# Nanobody mutations against purine nucleoside phosphorylase

The target is purine nucleoside phosphorylase from Candidatus Kryptonia.

Target sequence: MSSDFIYLIKPEIFEPYDELLAVLTTKKSVRQIDEGFNLGFTRNSEPEKVNKNREILLKQLGISKEQLAIPKQIHSSNVCVVDKPGVYENCDALVTDRRDVYLVVSVADCAPVYVYDSKKKAISLIHCGWRGAREKIVEKTIHLMIRDFGSDVYDLIVYVGPCASVCCYEVDKEFENFFDVKFLRFKGNGKFNFDLKGEIFSQLVRVGVNFKNISVSKHCTICSSDLFHSYRRDGESSGRMWALFGIKS

Starting nanobody (both chains numbered sequentially): QVQLVETGGGLVQAGGSLRLSCAASGSISIAYSMGWFRQAPGKEREFVATINWIGGSTYYADSVKGRFTISRDNGKNMVYLQMHSLKPEDTAIYYCAAAGWITDTSPRPKTYWGQGTQVTVSS

Here is the predicted structure of the unmutated complex.
Amino acid sequence: MSSDFIYLIKPEIFEPYDELLAVLTTKKSVRQIDEGFNLGFTRNSEPEKVNKNREILLKQLGISKEQLAIPKQIHSSNVCVVDKPGVYENCDALVTDRRDVYLVVSVADCAPVYVYDSKKKAISLIHCGWRGAREKIVEKTIHLMIRDFGSDVYDLIVYVGPCASVCCYEVDKEFENFFDVKFLRFKGNGKFNFDLKGEIFSQLVRVGVNFKNISVSKHCTICSSDLFHSYRRDGESSGRMWALFGIKS
Amino acid sequence: QVQLVETGGGLVQAGGSLRLSCAASGSISIAYSMGWFRQAPGKEREFVATINWIGGSTYYADSVKGRFTISRDNGKNMVYLQMHSLKPEDTAIYYCAAAGWITDTSPRPKTYWGQGTQVTVSS
């Protein structure tokens, strides 16, 4: 039975806000056990072990599974408003103003994007891969917060978490049809490296988020194999990290 | 930086008890979990117990369950290891440790260690 510390990422931009729980899990523990800490039900995972790992994490964070809002992610641009814990079908972004409801997204290379409205006390947590980025899930989520929660874009504070990054995120030439060429680094042989973080940052600025309120992680999930699960790197044997975001009572 | 100072070590007979203390100071907010590790001569450092700063939950190595209790004093930045039913096999240097958050300014996993306190259990 593992009883190690699991290393967690805390977004520094949220440090002034004691009411927020904002974390991203890693696969690494203090004693550095073999397969890493996995929170996803994948083809190669053992469901009992995943459930145990989830219990360990939640106990470590001081929250219960009955407080979680968990999306069934489909790499879409669908945004769900959350008023209670539970499972949210066909959603890749969750938005709430309820306290003690902890939003979850599962990632292995896709960007977890955390958005906090410090005035309206509303949060969103976004699962953003290239498909969601192409369909503007970040912009759609922010527009929903403005429309349905009364958010002022000037009040938003954003963290773009670790994800597949331009140093390693190889894609095919067809990405020229999907994204501005400034987010594509030529690699040769019909290949580019894709700047997912850059695309997400650009969308945030385009909708009016103050660039001083945006923090972008420097971590690449592909490069740092000892810290992160990566589907691009490890394929079917990859586990998953959880991003968690909530406002405490 | 987090600074950790252990006290309470010493010589004790088998079956006896000791209480170790760990005082934490410095930028304590950069750590979220604290615990105890130990290292016997010629062996690798091994996990003993942890307590999470946020949730207060505890975990123990199998070799110490039921005999050791980890606790903290809210407001004093102290972590304790109460040891009962000590065995010669518990003889080691005991280290207080704190797990640091991974952040943009501290982007690598970091464990903060105390200098250690000797526990010797005689037959």

All structures and binding changes here are computed predictions for each variant, not measurements.

## Round 1

The binder takes S29Y, S57L, A99H and T105N. Its S29 grazes target K10, S57 hydrogen-bonds to target K59's backbone, A99 rests on target F5, and T105 hydrogen-bonds to target E12.

Given these mutations, the variant is expected to fall far short of the parent sequence in binding. No reliable pose emerges, so the cause is unresolved.

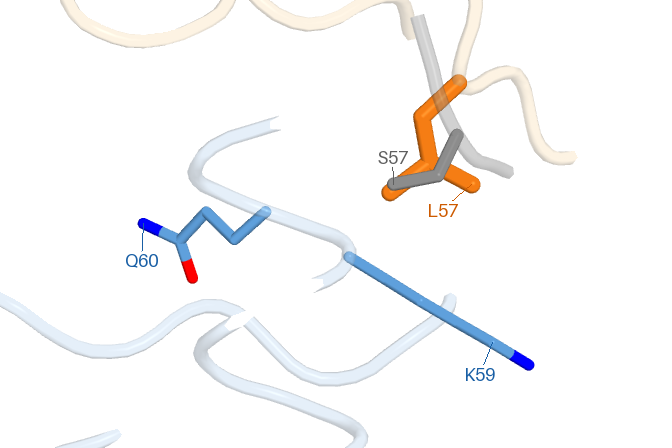
S57L near target K59 and Q60, with the old side chain gray, the new one orange and target residues blue. Each close-up shows one of several predicted models, with close polar atoms joined by dashes; the description keeps to bonds found in a majority of the models.

## Round 2

The mutations are Y32T, W101V, I102D and D104K. On the target, I6 hydrogen-bonds to binder Y32; L8, K10 and V23 meet binder W101; L8 and K10 pair backbones with binder I102; and E12 lies near the like-charged binder D104.

For this variant, we'd expect much weaker binding than the parent's. Its placement is uncertain, though losing several hydrophobic side chains plausibly hurts.

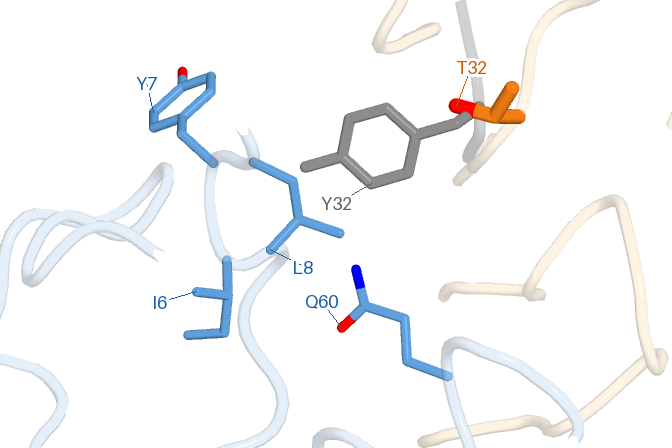
Y32T, overlaid on the parent's pose, near target I6, Y7, L8 and Q60.

## Round 3

A99V changes a CDR3 alanine that contacts target F5.

Following this mutation, the complex is predicted to be more stable, and A99V is carried forward. Valine reaches target Y7 and V30, while binder F47 picks up target F5. The branched side chain probably fills this hydrophobic patch better.

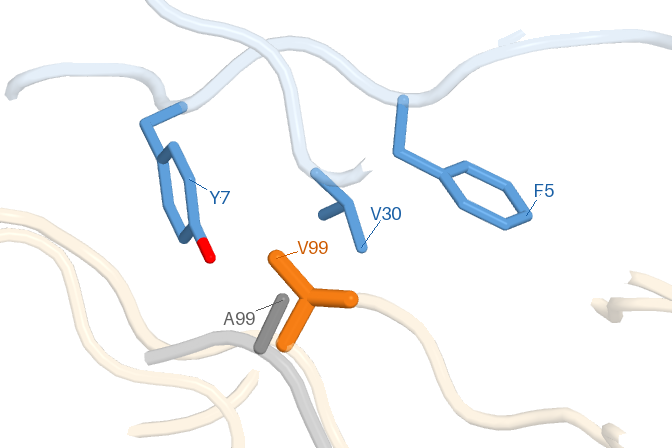
A99V with target F5, Y7 and V30.

## Round 4

I54F, G100R, W101F and I102L come together. Binder I54 skims target L21, L61 and K248, and G100 skims target Y7. Binder W101 covers target L8, K10 and V23, and I102 lies against target Y7 and I9.

Owing to these mutations, the modelled complex strengthens, and all four are kept. The pose shifts, with binder F54 meeting target L20, L21, Y102 and K248. Binder L102 keeps the backbone pairing and reaches target L227, F101 gives up target V23, and R100 remains peripheral. Fuller hydrophobic packing may explain the gain, but credit cannot be divided.

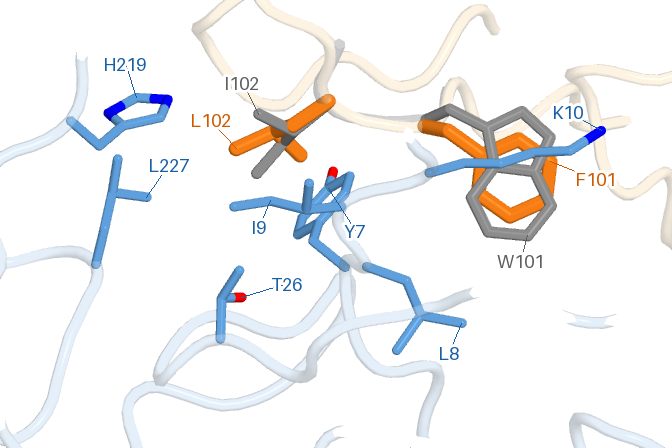
I102L and W101F near target Y7 through K10 and L227.

## Round 5

T103H replaces a CDR3 threonine that hydrogen-bonds to target E12.

It is likely a setback for predicted binding. Histidine touches target K10 and E12 but loses the hydrogen bond, suggesting that a small hydroxyl suits the carboxylate better.

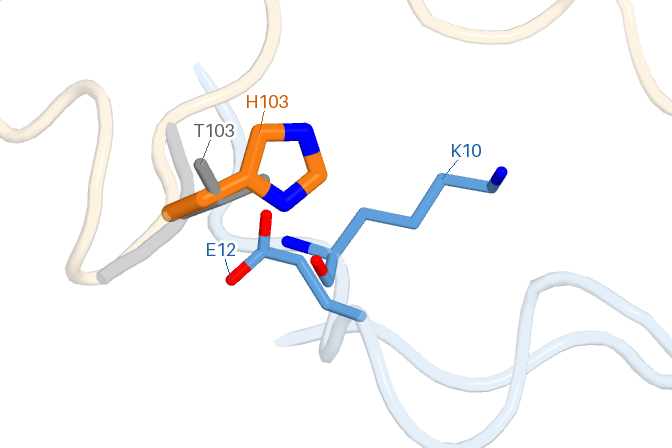
T103H beside target K10 and E12.

## Round 6

N52S and G55T alter CDR2. Binder N52 hydrogen-bonds to the backbone of target Q60 and L61, while G55 hardly reaches target K248.

According to the prediction, this variant binds far better and becomes the parent sequence. Binder S52 keeps the bond to target L61, T55 adds one to target G62's backbone, and S33 gains one to target Q60. Small hydroxyl side chains seem to fit this loop's exposed backbone, although neither mutation is tested alone.

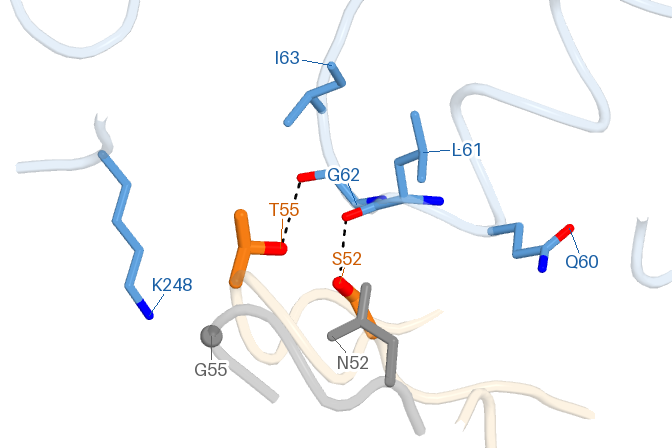
N52S and G55T beside target Q60 through I63 and K248.

## Round 7

This round combines F54W, Y59D, L102I and T105K. Binder F54 nestles among target E19, L20, L21, I63, Y102 and K248, and L102 contacts target Y7, I9 and L227. Binder Y59 and T105 hydrogen-bond to target K59 and E12, respectively.

Given these mutations, binding is expected to fall short of the parent's. Binder W54 adds a hydrogen bond to target Y102 but loses I63, and binder I102 loses target Y7 and L227. The side-chain bonds at binder 59 and 105 also disappear. Any of these losses could contribute.

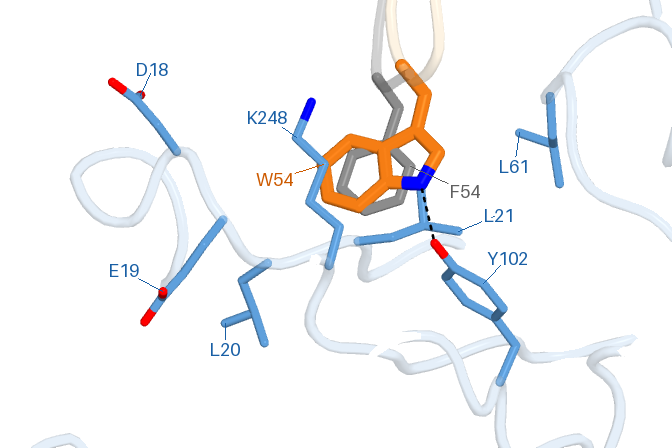
F54W among target D18 through L21, L61, Y102 and K248.

## Round 8

The mutations are T50Y and T55H. Binder T50 touches target F5, and T55 bonds to target G62's backbone.

We'd expect this variant's binding to be far weaker than the parent's. Binder Y50 bonds to the backbone of target K59 and Q60, and H55 trades its bond to target G62 for one to Y102. Binder W53 loses target L8 and V23, so the added bulk may displace CDR2.

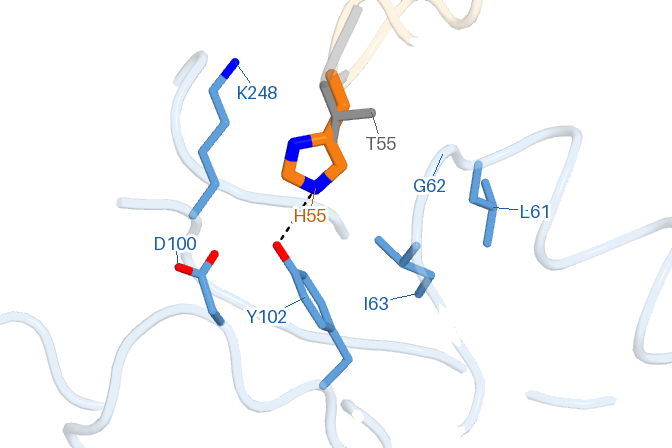
T55H near target L61 through I63, Y102 and K248.

## Round 9

Y59E replaces the binder tyrosine that lies against and hydrogen-bonds to target K59.

Following this mutation, the predicted complex is much less stable. Glutamate forms a salt bridge with that lysine, but binder F37 loses target R31, and binder V99 and W113 lose target V30. The charge pair is apparently a poor substitute for tyrosine's ring and hydroxyl.

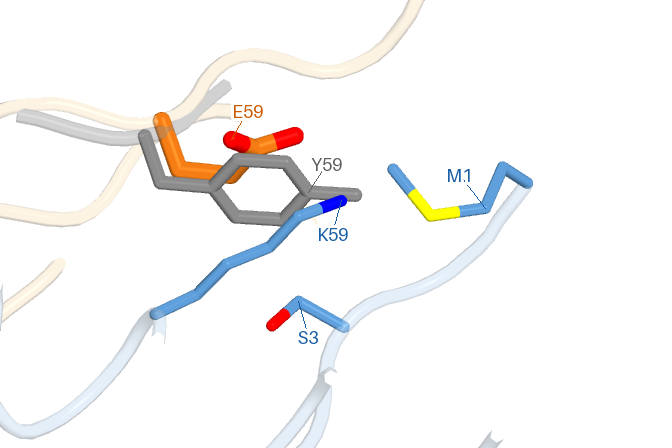
Y59E with target M1, S3 and K59.

## Round 10

F54L changes the binder ring lodged among target E19 through L21, I63, Y102 and K248.

Owing to this mutation, the modelled complex weakens sharply. Leucine only brushes target L21 and K248, and binder S33 and S52 lose their bonds to target Q60 and L61. Like the original isoleucine, it seems too small to fill the site.

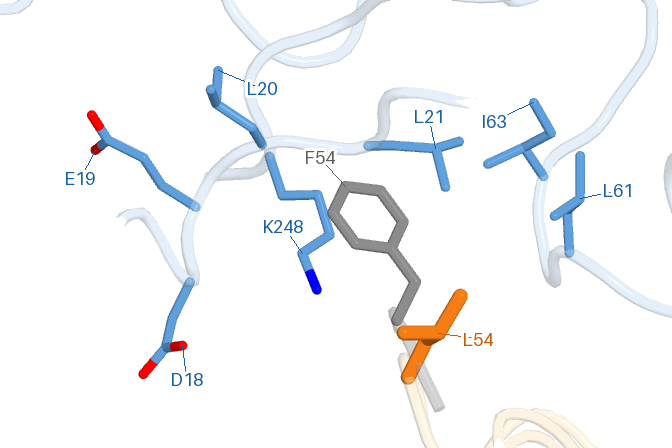
F54L among target D18 through L21, L61, I63 and K248.

## Round 11

The binder receives T55S, F101L, S106N and P107F. Its T55 bonds to target G62, F101 covers target L8 and K10, S106 has no lasting contact, and P107 grazes target H219 and L227.

The combination is likely a setback for predicted binding. Binder S55 and L101 preserve their contacts, N106 stays unengaged, and F107 settles against target I9, H219, L227 and F228. Binder L102 loses target Y7, but the contacts do not clearly explain the decline.

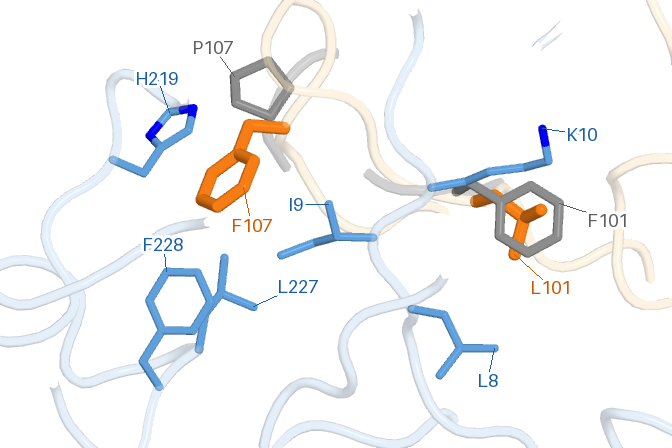
P107F and F101L near target L8 through K10, H219, L227 and F228.

## Round 12

T50N, F54L, Y59M and F101S alter binder residues that contact, respectively, target F5, the site around L21, K59, and L8 with K10.

According to the prediction, the variant binds far worse than the parent. No dependable pose is found. Three aromatic rings vanish at once, and F54L already hurts alone.

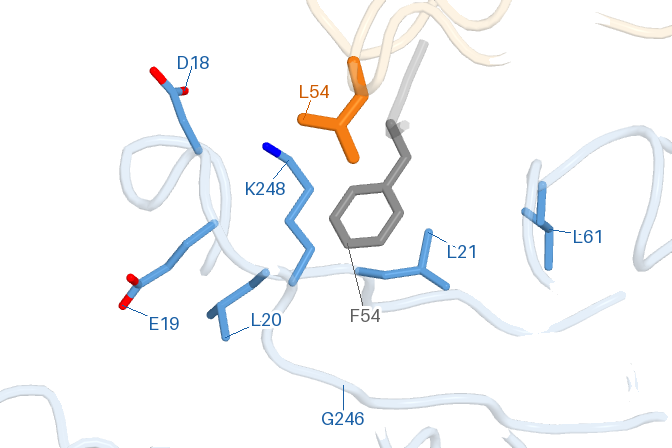
F54L near target D18 through L21, L61, G246 and K248.

## Round 13

The mutations are S33G, Y59F, F101W and T103A. Binder S33, Y59 and T103 hydrogen-bond to target Q60, K59 and E12, respectively, and F101 rests on target L8 and K10.

Given this set, the variant is expected to bind far more weakly than the parent. Binder W101 keeps the same partners, but all three hydrogen bonds go with the removed hydroxyls, plausibly outweighing binder D104's new bonds to target Y159 and S217.

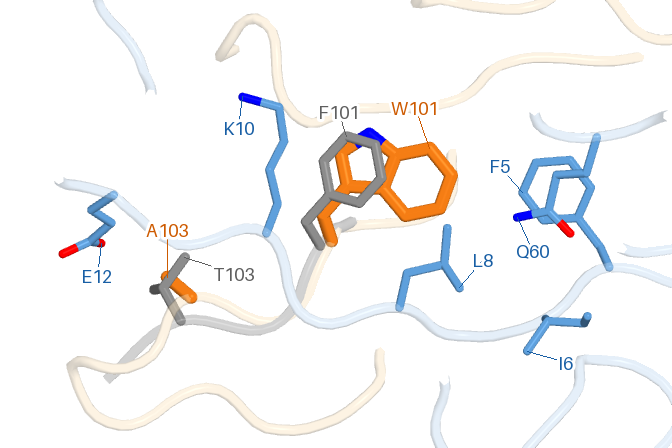
F101W and T103A near target L8, K10 and E12.

## Round 14

This round brings Y59Q, F101Y, D104Y and K110R. Binder Y59 bonds to target K59, and F101 contacts target L8 and K10. Binder D104 skims target V216 through K218, and K110 skims target Y7.

We'd expect binding much weaker than the parent's. Binder Q59 bonds to target K59's backbone, Y101 adds target V23, Y104 meets target K218, and R110 stays marginal. Binder S33, F37 and F47 lose target Q60, R31 and F5, respectively, perhaps because the interface reseats.

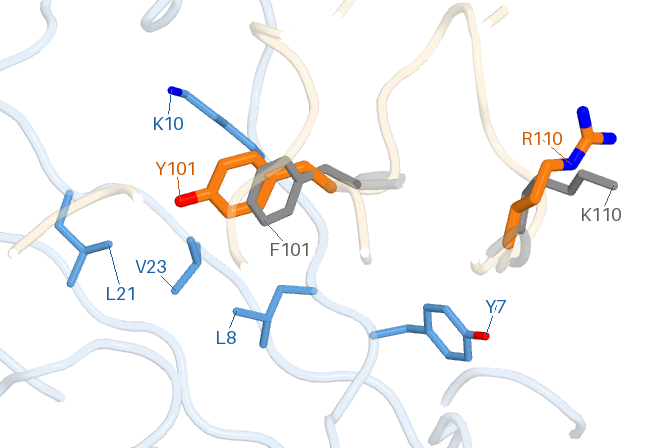
F101Y and K110R near target Y7, L8, K10 and V23.

## Round 15

Y59G and L102Y change the binder tyrosine on target K59 and the leucine on target Y7, I9 and L227.

Following these mutations, the complex is predicted to be far less stable. Glycine makes no lasting contact. The new tyrosine adds target L8 and T26, but binder P109 loses target K28 and L227. Both the missing ring at 59 and crowding at 102 could matter.

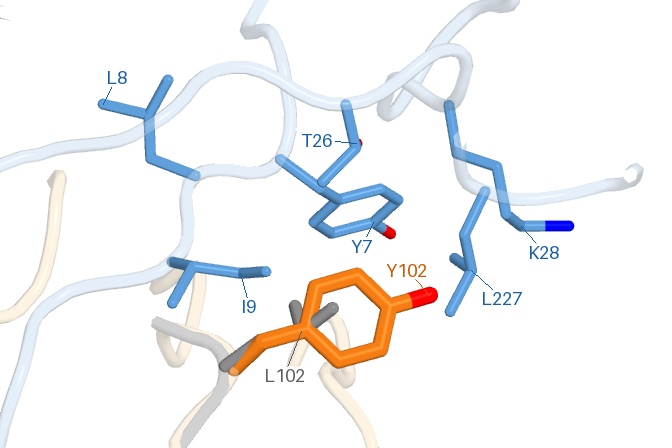
L102Y among target Y7 through I9, T26, K28 and L227.

## Round 16

L102R replaces the same binder leucine, which contacts target Y7, I9 and L227 and pairs backbones with L8 and K10.

Owing to this mutation, the modelled complex weakens greatly. The pairing survives, but arginine loses target Y7 and L227. A charged side chain probably suits this largely hydrophobic patch poorly.

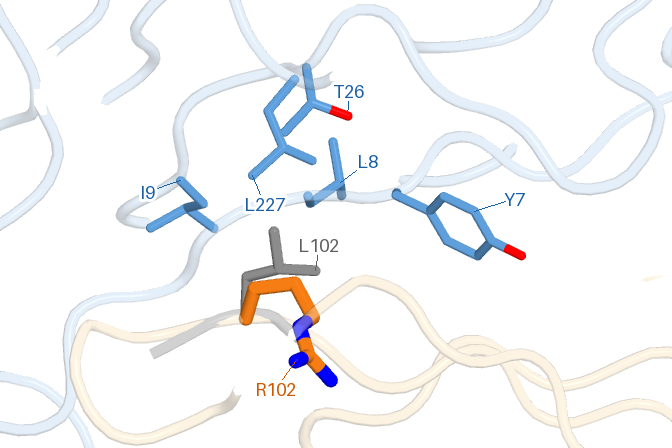
L102R among target Y7 through I9, T26 and L227.

## Round 17

The mutations are T50W and W53I. Binder T50 touches target F5, while W53 spans target L8, K10, L21, V23 and L61.

The pair is likely a major setback for predicted binding. Binder W50 still meets only target F5, I53 holds no persistent contact, and F54 loses target I63 and its backbone bond to K248. Losing the broad ring at 53 is a plausible cause, though bulk at 50 may contribute.

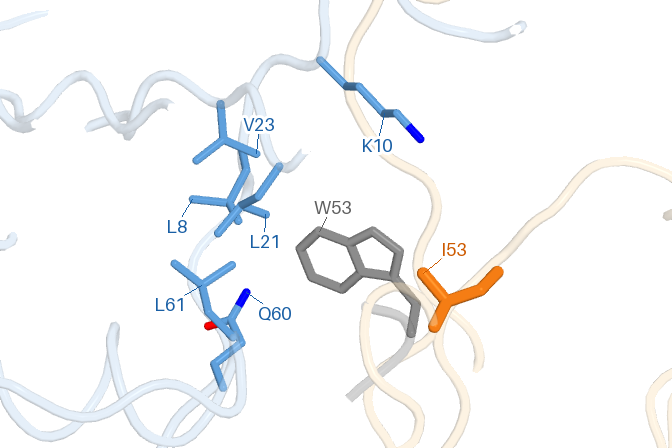
W53I near target L8, K10, L21, V23, Q60 and L61.

## What the predictions favor

The best design comes from round 6 and carries N52S, I54F, G55T, A99V, G100R, W101F and I102L. Its interface is confidently modelled, with predicted binding far better than the start's.

Final sequence: QVQLVETGGGLVQAGGSLRLSCAASGSISIAYSMGWFRQAPGKEREFVATISWFTGSTYYADSVKGRFTISRDNGKNMVYLQMHSLKPEDTAIYYCAAVRFLTDTSPRPKTYWGQGTQVTVSS

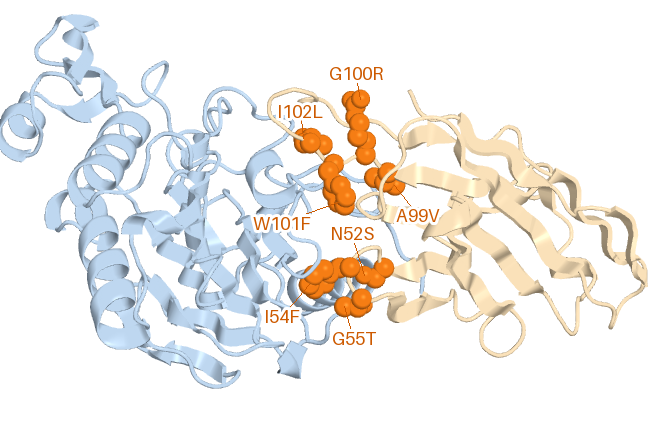
The final complex, with the target pale blue, the binder pale orange and side chains that differ from the start as orange spheres.

The predictions favor well-fitted hydrophobic side chains: binder V99 on target F5, Y7 and V30, F54 around target L20 and L21, and L102 on target Y7, I9 and L227, pairing backbones with L8 and K10. Binder W53 and F101 cover target L8 and K10, though neither is tested alone.

Polar contacts favor hydroxyls: binder Y59 for target K59, T103 and T105 for target E12, and S33, S52 and T55 along target Q60 through G62. Only positions 59 and 103 are tested singly.

The predictions argue against leucine at binder 54, glutamate at 59, arginine at 102 and histidine at 103, and more tentatively against bulk at 50 or 55. New contacts often fail to pay when established ones are lost elsewhere.